Side-chain substitutions in a minibinder against the putative alpha-ribazole phosphatase CobC

The target was CobC from Pseudomonadota, possibly a single domain of the protein: MAELWAWRHPRVAGAAGRCLGRTDLPVDRRRAKRLAHRIRAAARRNGLPRAVTVSPLARCREVGRWLARWGWRVEVDAGLAELDFGAWDGRRWSDIDWAEVEAWQNDLWRYAPGGGETLEALTARVHGWAGAVQGVRLAVGHAGWLNALRAVPRGATDFAARDWPTPPRHGECVVWRG

The starting design was a minibinder of 72 residues: MLLDAELDEVTSSGTRRYLVEFKNDKGKIKYAYLYRKPDGTFEVRPADNEDSAELPKKDWKKAQMYVLMEGS

Predicted structure:
């Protein structure tokens, strides 16, 4: 059966208070290297393959580049990209019209923040990706992506903040089994 | 004006307390707490947080969504 080991990318300078989806901020090379070391150590401890799939965004891709330098097979896959926040992307939460934020809170599953991706669409994309996994796979991705992986919606009309998991910490691993 | 929110404490009951950094209407940096209960719902506790009233309710909604999407 499928087993996915997925890490959240490292903390990124300049991201605080921002609606960060597809905006491609650089990551500190040392922070990326430290996470790559943790992934390699986890793989040795648990007998995991020396292969990883990473989001195309730099905060994930740079981790993969370190692993590639150490002989790992690395794939870059757009299917691991963060939620598309549309016109909100890169903006401070403080600068987004509160009526739009409230609209999202009132229809969390189907409202498209900034005209981007709904949580429904993200979850479908993530579950479609995870459902194609065979054997043991390693990935580096984003908070929204990992939350969508773990989300268990009860229905569109009932979906609320209580149904959206707590994001993992930066550099934390989620193990998911299909 | 919401600036940031970071996990500060996880209580014995599993409630997550976030330290919210914001600018009030006079431009002063202030701090207040946002709680995410184990059932996933959010709460502001004014009795624990004298400065919480200096951030408008609509900005608290922004803090909730920020924490929902990014907060640990």
């Amino acid at each position: 059966m499928a087993e996915l080991w997925a890490w959240r990318h490292p903390r990124v300078a300049g991201a605080a208070g921002r609606c960060l989806g597809r905006t491609d901020l650089p990551v500190d090379r040392r922070r990326a290297k430290r996470l790559a070391h943790r992934i390699r150590a986890a793989a040795r401890r648990n007998g995991l393959p020396r292969a990883v799939t990473v989001s195309p965004l730099a905060r994930c891709r740079e981790v993969g580049r370190w692993l590639a330098r150490w002989g790992w097979r690395v794939e870059v896959d757009a299917g691991l990209a963060e939620l598309d926040f549309g016109a909100w992307d890169g903006r401070r939460w403080s600068d987004i019209d509160w009526a739009e934020v409230e609209a999202w809170q009132n229809d969390l599953w189907r409202y498209a923040p900034g005209g981007g991706e709904t949580l429904e669409a993200l979850t479908a994309r993530v579950h479609g990706w995870a459902g194609a996994v065979q054997g043991v796979r390693l990935a580096v991705g984003h908070a929204g992506w990992l939350n969508a992986l773990r989300a268990v919606p009860r229905g569109a009309t009932d979906f609320a903040a209580r149904d959206w998991p707590t994001p993992p910490r930066h550099g934390e691993c989620v193990v998911w089994r299909g | 004006m919401l600036l940031d929110a970071e996990l500060d404490e996880v209580t014995s009951s599993g409630t997550r307390r976030y330290l919210v950094e914001f600018k009030n209407d006079k431009g002063k940096i202030k701090y207040a707490y946002l709680y995410r209960k184990p059932d996933g719902t959010f709460e502001v506790r004014p009795a624990d947080n004298e400065d919480s009233a200096e951030l408008p309710k609509k900005d608290w909604k922004k803090a909730q969504m920020y924490v929902l999407m990014e907060g640990s």

The site on the target combined aromatic side chains (Phe85, Trp93, Trp98, Trp104 and Trp164), charged groups such as Arg8 and Glu82, and loop backbone around Gly17 and Pro167. The starting binder met it mainly through a helix, with contacts running from Lys58 to Glu70, while its strands contributed Met1, Asp4, Arg16 and Arg36. Every structure and every effect on binding described here was computed, and none was measured. Each candidate was made from, and compared with, the best design so far, called the incumbent.

1. The first candidate carried p.Lys58Tyr, at a helix position that rested against target Trp98. Predicted binding was essentially unchanged, and the starting design remained the incumbent. The tyrosine lay against the same tryptophan, suggesting that a ring offered little beyond what the hydrocarbon stem of lysine already supplied.

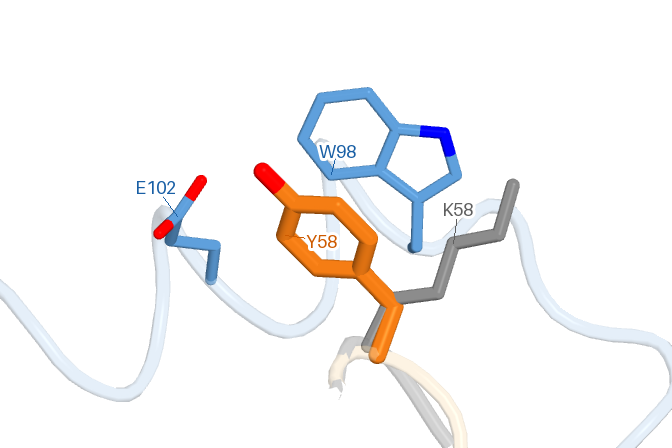
The p.Lys58Tyr substitution, with the old side chain in gray, the new one in orange, and target Trp98 and Glu102 in blue. Here and below, any dashes link polar atoms that lie close in one sampled model; the description keeps to bonds found in a majority of the models.

2. The substitution p.Glu70Tyr replaced a helix glutamate that formed a salt bridge and a backbone hydrogen bond with target Arg8 but sat near the like charge of target Glu82. This candidate was a far better predicted binder and became the incumbent. Tyr70 kept the backbone bond, packed against target Phe85 and Trp93, and hydrogen-bonded to the backbone of target Leu20. Relief of charge repulsion and added aromatic packing probably outweighed the lost salt bridge.

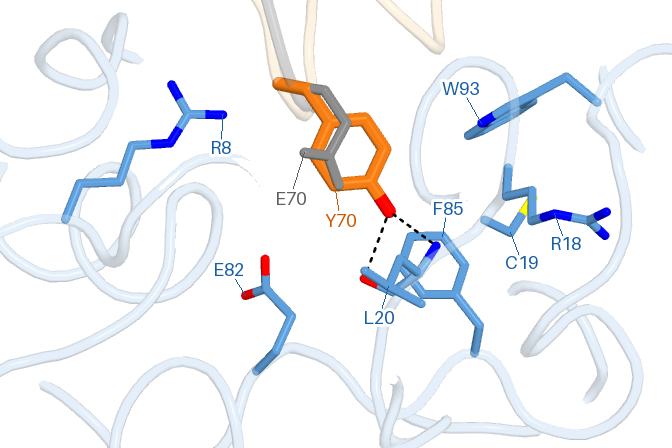
The p.Glu70Tyr substitution among target Arg8, Leu20, Glu82, Phe85 and Trp93.

3. Next, p.Met69Tyr was paired with p.Gly71Arg. Met69, in the helix, had contacted target Phe85, Trp104, Leu119 and Asn147, while Gly71, in the terminal loop, grazed target Thr166 and Pro167. The result was a better predicted binder, and both substitutions were carried forward. Tyr69 hydrogen-bonded to target Glu82 and fitted among Leu83, Phe85, Trp104 and Gly144, a setting suited to a ring with a polar tip. Arg71 made little contact. Either substitution could have produced the gain.

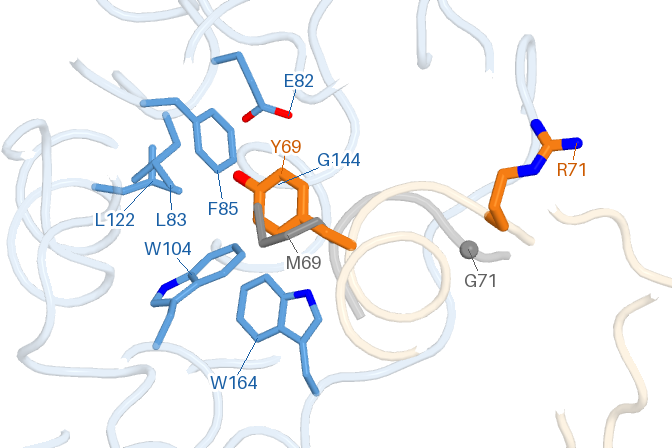
The p.Met69Tyr and p.Gly71Arg substitutions, with target Glu82, Leu83, Phe85, Trp104 and Gly144.

4. Two helix positions changed in p.Tyr66Asn with p.Leu68Arg. Tyr66 had lain against target Gly17 and Trp93 and hydrogen-bonded to the Gly17 backbone; Leu68 had packed against target Ala161 and Trp164. The candidate was a far poorer predicted binder. It could not be placed reliably on the target, perhaps because polar side chains had replaced two sources of nonpolar packing.

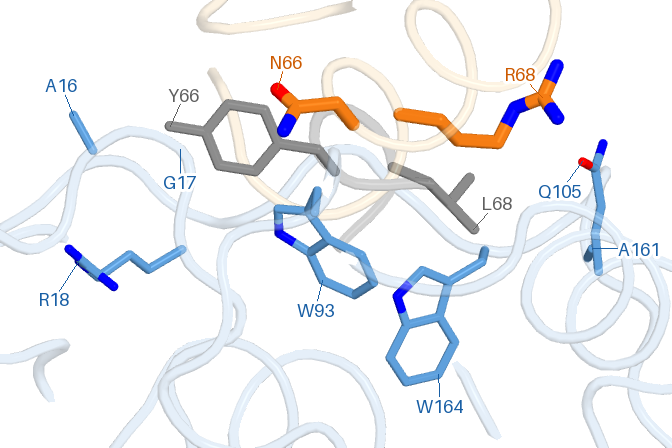
The p.Tyr66Asn and p.Leu68Arg substitutions, with target Gly17, Trp93, Ala161 and Trp164.

5. The substitution p.Met1Lys altered a first-strand residue that touched target Ser94, and the accompanying p.Leu68Ala shortened the side chain facing target Ala161 and Trp164. Together they gave a much poorer predicted binder. Lys1 kept its contact and added a salt bridge to target Asp95, but Ala68 scarcely reached the target, and binder Arg36 lost some hydrogen bonds. Lost leucine packing was a plausible cause, although it was not isolated.

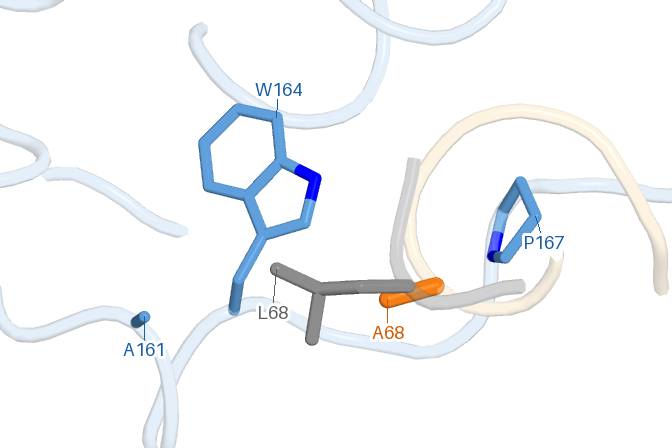
The p.Leu68Ala substitution beside target Ala161, Trp164 and Pro167.

6. In the first strand, p.Leu3Ala was combined with p.Asp4Met. Leu3 had only brushed target Ala16, Gly17 and Arg92, whereas Asp4 rested on target Ala16. Predicted binding fell sharply. No dependable bound arrangement emerged, and the modest original contacts did not explain so large an effect.

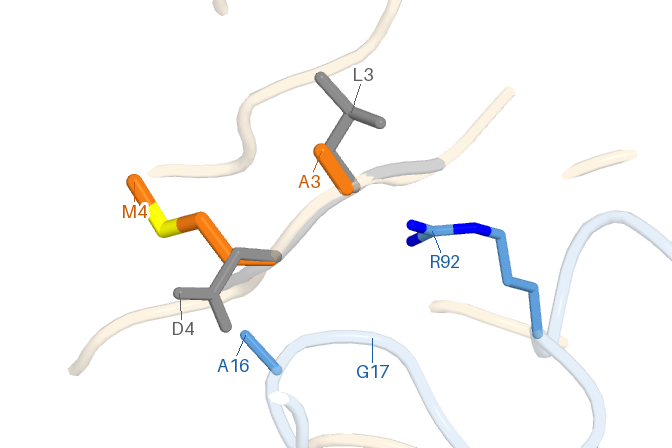
The p.Leu3Ala and p.Asp4Met variant laid onto the incumbent's pose, with target Ala16, Gly17 and Arg92.

7. This candidate joined p.Gly40Asp, in the fourth strand, to p.Arg71Met. Gly40 had made marginal contact with target Arg162, as had Arg71 with target Thr166 and Pro167. It proved a far poorer predicted binder. Asp40 now packed against Arg162, Met71 remained peripheral, and binder Ser72 lost its hydrogen bonds to the target backbone. Losing glycine's conformational freedom or making the binder more negative might have mattered, but the contacts established no cause.

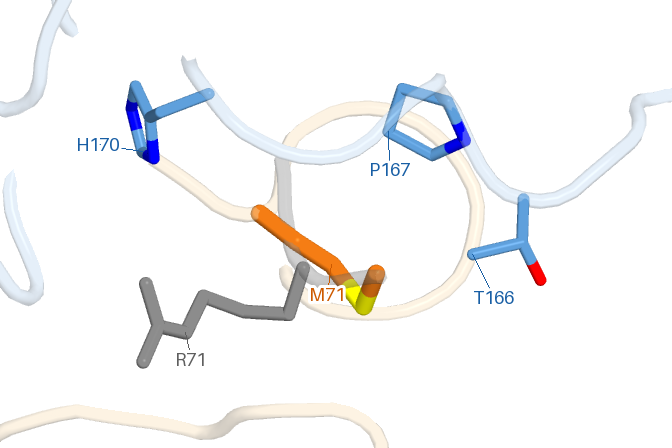
The p.Arg71Met substitution near target Thr166, Pro167 and His170.

8. The reversion p.Tyr69Met removed the ring that hydrogen-bonded to target Glu82 and lay against Phe85 and Trp104. The candidate was about as good a predicted binder as the incumbent, which kept Tyr69. Methionine found packing on target Trp104, Leu108 and Trp164, so either large side chain apparently served. This hinted that Arg71 had contributed to the gain in candidate 3, despite its sparse contacts.

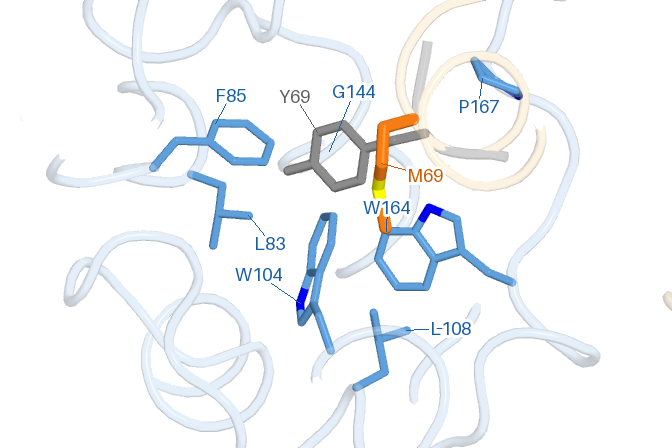
The p.Tyr69Met substitution among target Phe85, Trp104, Leu108 and Trp164.

9. The pair p.Tyr66Leu and p.Tyr70Arg replaced two helix tyrosines, the first touching target Gly17 and Trp93, the second packed against target Cys19, Leu20, Phe85 and Trp93. A far poorer predicted binder resulted, with no trustworthy placement on the target. Both rings were gone, and Arg70 may also have been repelled by target Arg8; these effects could not be separated.

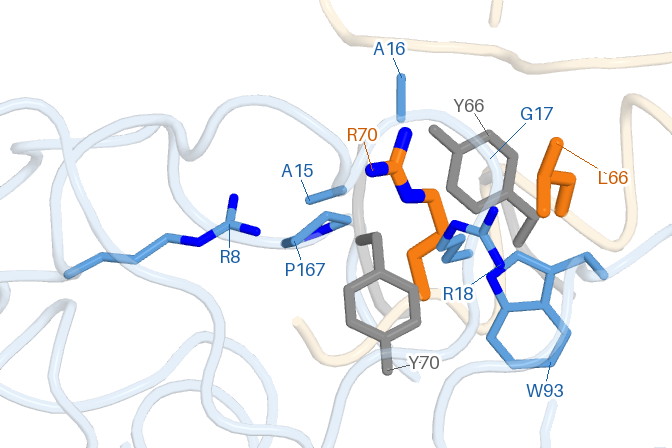
The p.Tyr66Leu and p.Tyr70Arg substitutions, with target Arg8, Gly17 and Trp93.

10. Adjacent helix residues changed in p.Met65Phe and p.Tyr66Gln. Met65 had nestled among target Trp93, Val101, Trp104 and Gln105, while Tyr66 spanned target Gly17 and Trp93. This was a much poorer predicted binder, and its bound position was uncertain. A rigid phenyl ring may have fitted badly where methionine could bend, or the loss of Tyr66 may have been enough.

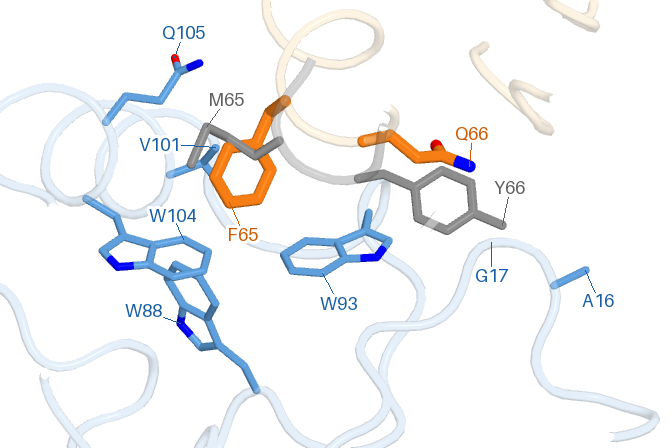
The p.Met65Phe and p.Tyr66Gln substitutions, with target Gly17, Trp93, Val101 and Trp104.

11. The single substitution p.Leu68Glu changed the leucine lying against target Ala161 and Trp164. It made a far poorer predicted binder, for which no convincing complex was obtained. A carboxylate on this nonpolar patch would probably have had to shed water without gaining a charged partner.

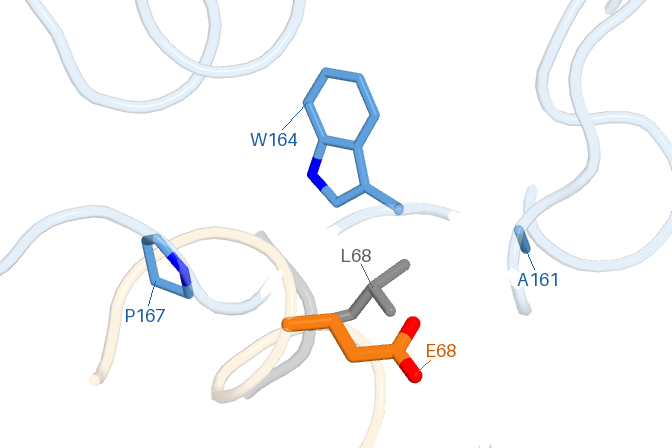
The p.Leu68Glu substitution beside target Ala161, Trp164 and Pro167.

12. In p.Leu68Pro with p.Arg71Phe, the same leucine was exchanged along with the loop arginine that skimmed target Thr166 and Pro167. Predicted binding dropped steeply, and the binder had no well-defined position. Proline lacks the amide hydrogen used in helical hydrogen bonding and may have distorted the helix, although Phe71 could have shared responsibility.

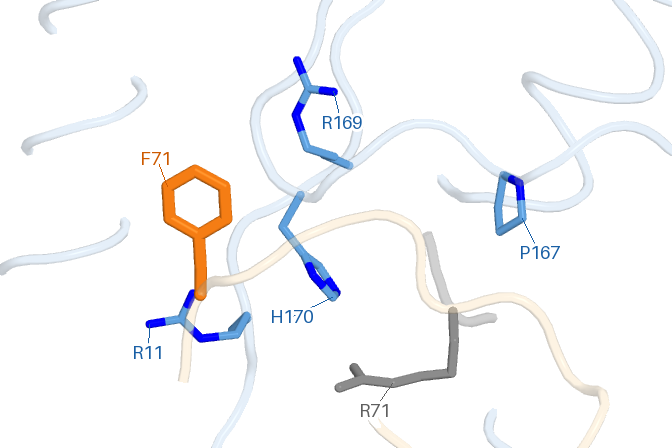
The p.Arg71Phe substitution laid onto the incumbent's pose, near target Arg11, Pro167, Arg169 and His170.

13. The substitution p.Tyr66Phe removed only the hydroxyl from the residue that packed against target Gly17 and Trp93 and bonded to the Gly17 backbone. The candidate was a far poorer predicted binder and could not be positioned with confidence. Because the ring remained, the hydroxyl's hydrogen bond appeared important. This fitted the earlier candidates bearing asparagine, leucine or glutamine here, none of which could hold a polar group as far out as tyrosine.

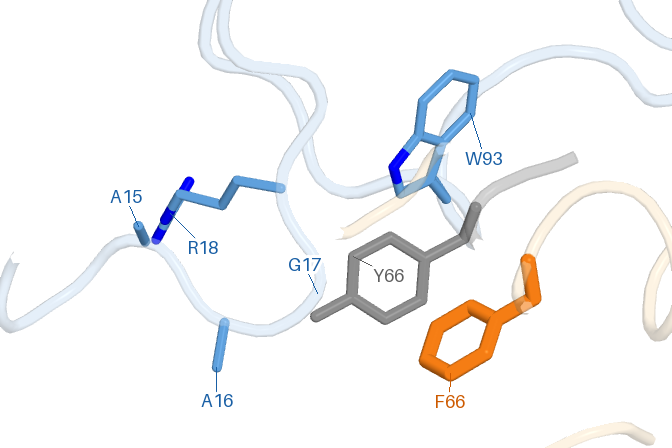
The p.Tyr66Phe substitution, with target Ala16, Gly17, Arg18 and Trp93.

14. The next candidate combined p.Tyr70Phe with p.Ser72Tyr. Besides its ring packing, Tyr70 had hydrogen-bonded to the backbone of target Leu20, and the terminal Ser72 to that of target Pro167, Pro168 and Arg169. Predicted binding stayed about level, and neither substitution was kept. Phe70 retained the packing and the backbone bond to target Arg8, while Tyr72 lay against target Thr166, Pro168 and Arg169. The lost hydrogen bonds seemed dispensable, though new contacts, including those of binder Leu2 with target Trp93 and Ser94, may have compensated.

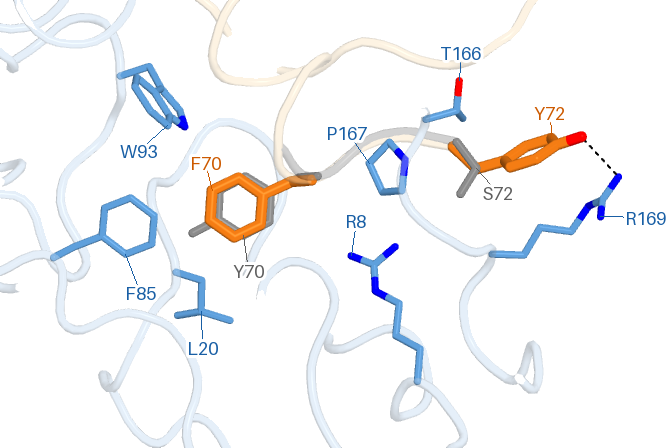
The p.Tyr70Phe and p.Ser72Tyr substitutions, with target Arg8, Leu20, Phe85, Trp93, Thr166 and Arg169.

15. In the third strand, p.Arg36Lys replaced an arginine that hydrogen-bonded to the backbone of target Ala161, Arg162 and Trp164. The outcome was a comparable predicted binder, so the incumbent stood. Lys36 made only glancing contact with target Trp164, Pro165 and Thr166. The arginine's bonds apparently added little, perhaps because water could satisfy the same groups.

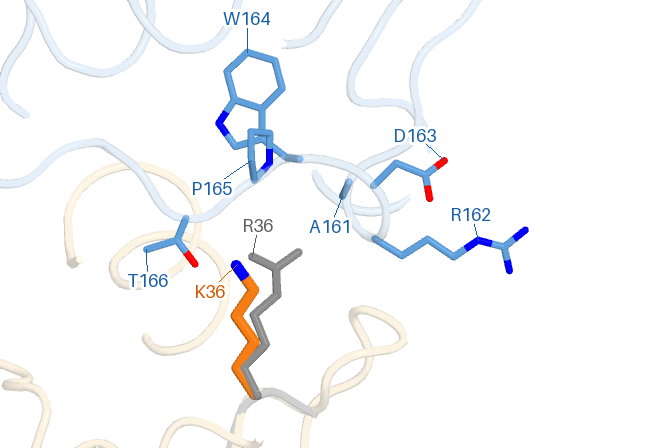
The p.Arg36Lys substitution beside the target segment from Ala161 to Thr166.

16. The substitution p.Arg16Glu reversed the charge of a second-strand binder residue that only just reached target Thr166. It yielded a far poorer predicted binder with no reliable bound structure. Direct contacts did not account for this; longer-range electrostatics or an effect on the binder's own fold were possibilities.

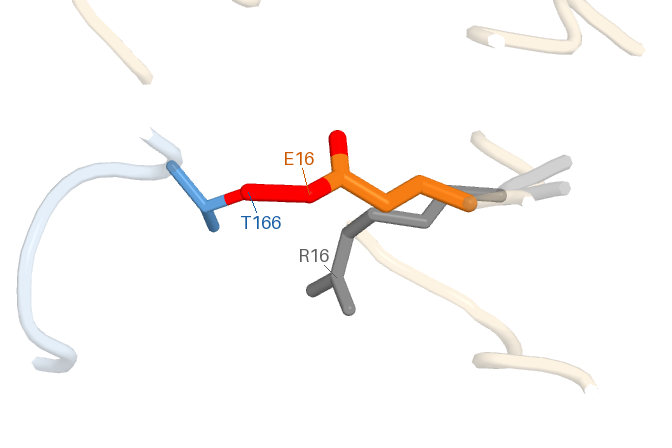
The p.Arg16Glu substitution near target Thr166.

17. Here p.Thr41Gln, at a fourth-strand position in slight contact with target Arg162, accompanied p.Leu68Ile, at the position facing target Ala161 and Trp164. The candidate was a much poorer predicted binder. Gln41 stayed marginal, while Ile68 kept contact with Trp164 but lost Ala161. Isoleucine branches closer to the backbone than leucine, so shape may have mattered as well as hydrophobicity, though an effect of Gln41 was not excluded.

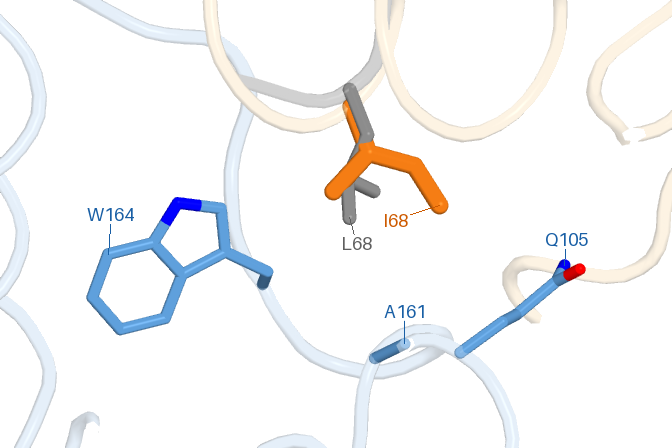
The p.Leu68Ile substitution, with target Gln105, Ala161 and Trp164.

18. On its own, p.Leu3Ala trimmed the first-strand leucine that lightly touched target Ala16, Gly17 and Arg92. A far poorer predicted binder resulted, without a credible position on the target. This substitution could therefore have accounted for the outcome of candidate 6. With so little interface contact, Leu3 may instead have supported the binder's own structure.

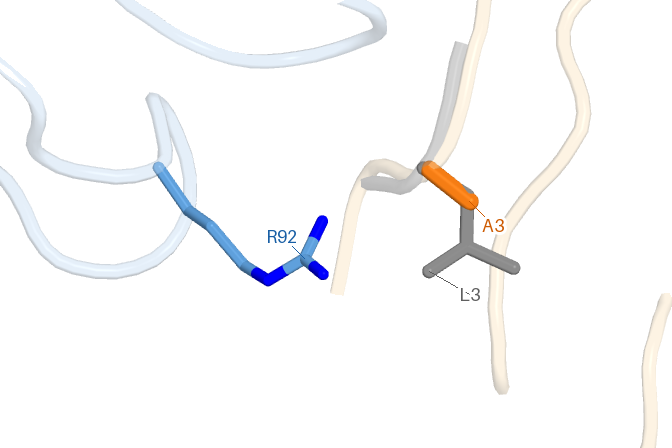
The p.Leu3Ala variant laid onto the incumbent's pose, near target Arg92.

The best design overall was candidate 3, which carried p.Met69Tyr, p.Glu70Tyr and p.Gly71Arg. It was a far better predicted binder than the starting design, and its interface was modelled with confidence.

Its sequence was: MLLDAELDEVTSSGTRRYLVEFKNDKGKIKYAYLYRKPDGTFEVRPADNEDSAELPKKDWKKAQMYVLYYRS

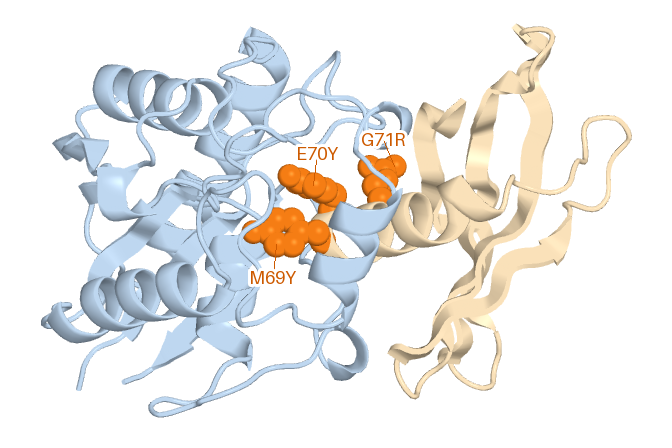
The final complex, with the target in pale blue, the binder in pale orange, and side chains that differ from the start as orange spheres.

Against this target, the predictions favored a helix presenting large nonpolar and aromatic side chains, above all at binder positions 66, 68 and 70. Position 66 called for tyrosine, apparently to reach the backbone of target Gly17. Position 68 favored leucine against target Ala161 and Trp164, although only glutamate was tried there alone. Position 70 favored an aromatic ring on target Phe85 and Trp93, and position 69 accepted tyrosine or methionine. Binder Lys61, Lys62, Gln64 and Met65 extended the helical contact surface, but none was varied singly.

Away from the helix, the predictions favored keeping binder Leu3 and Arg16, and less certainly Arg71, despite their faint contacts, whereas position 36 tolerated lysine. The changes to avoid were an acidic residue at position 16, 68 or 70, shortening Leu3 to alanine, and removing the hydroxyl of Tyr66.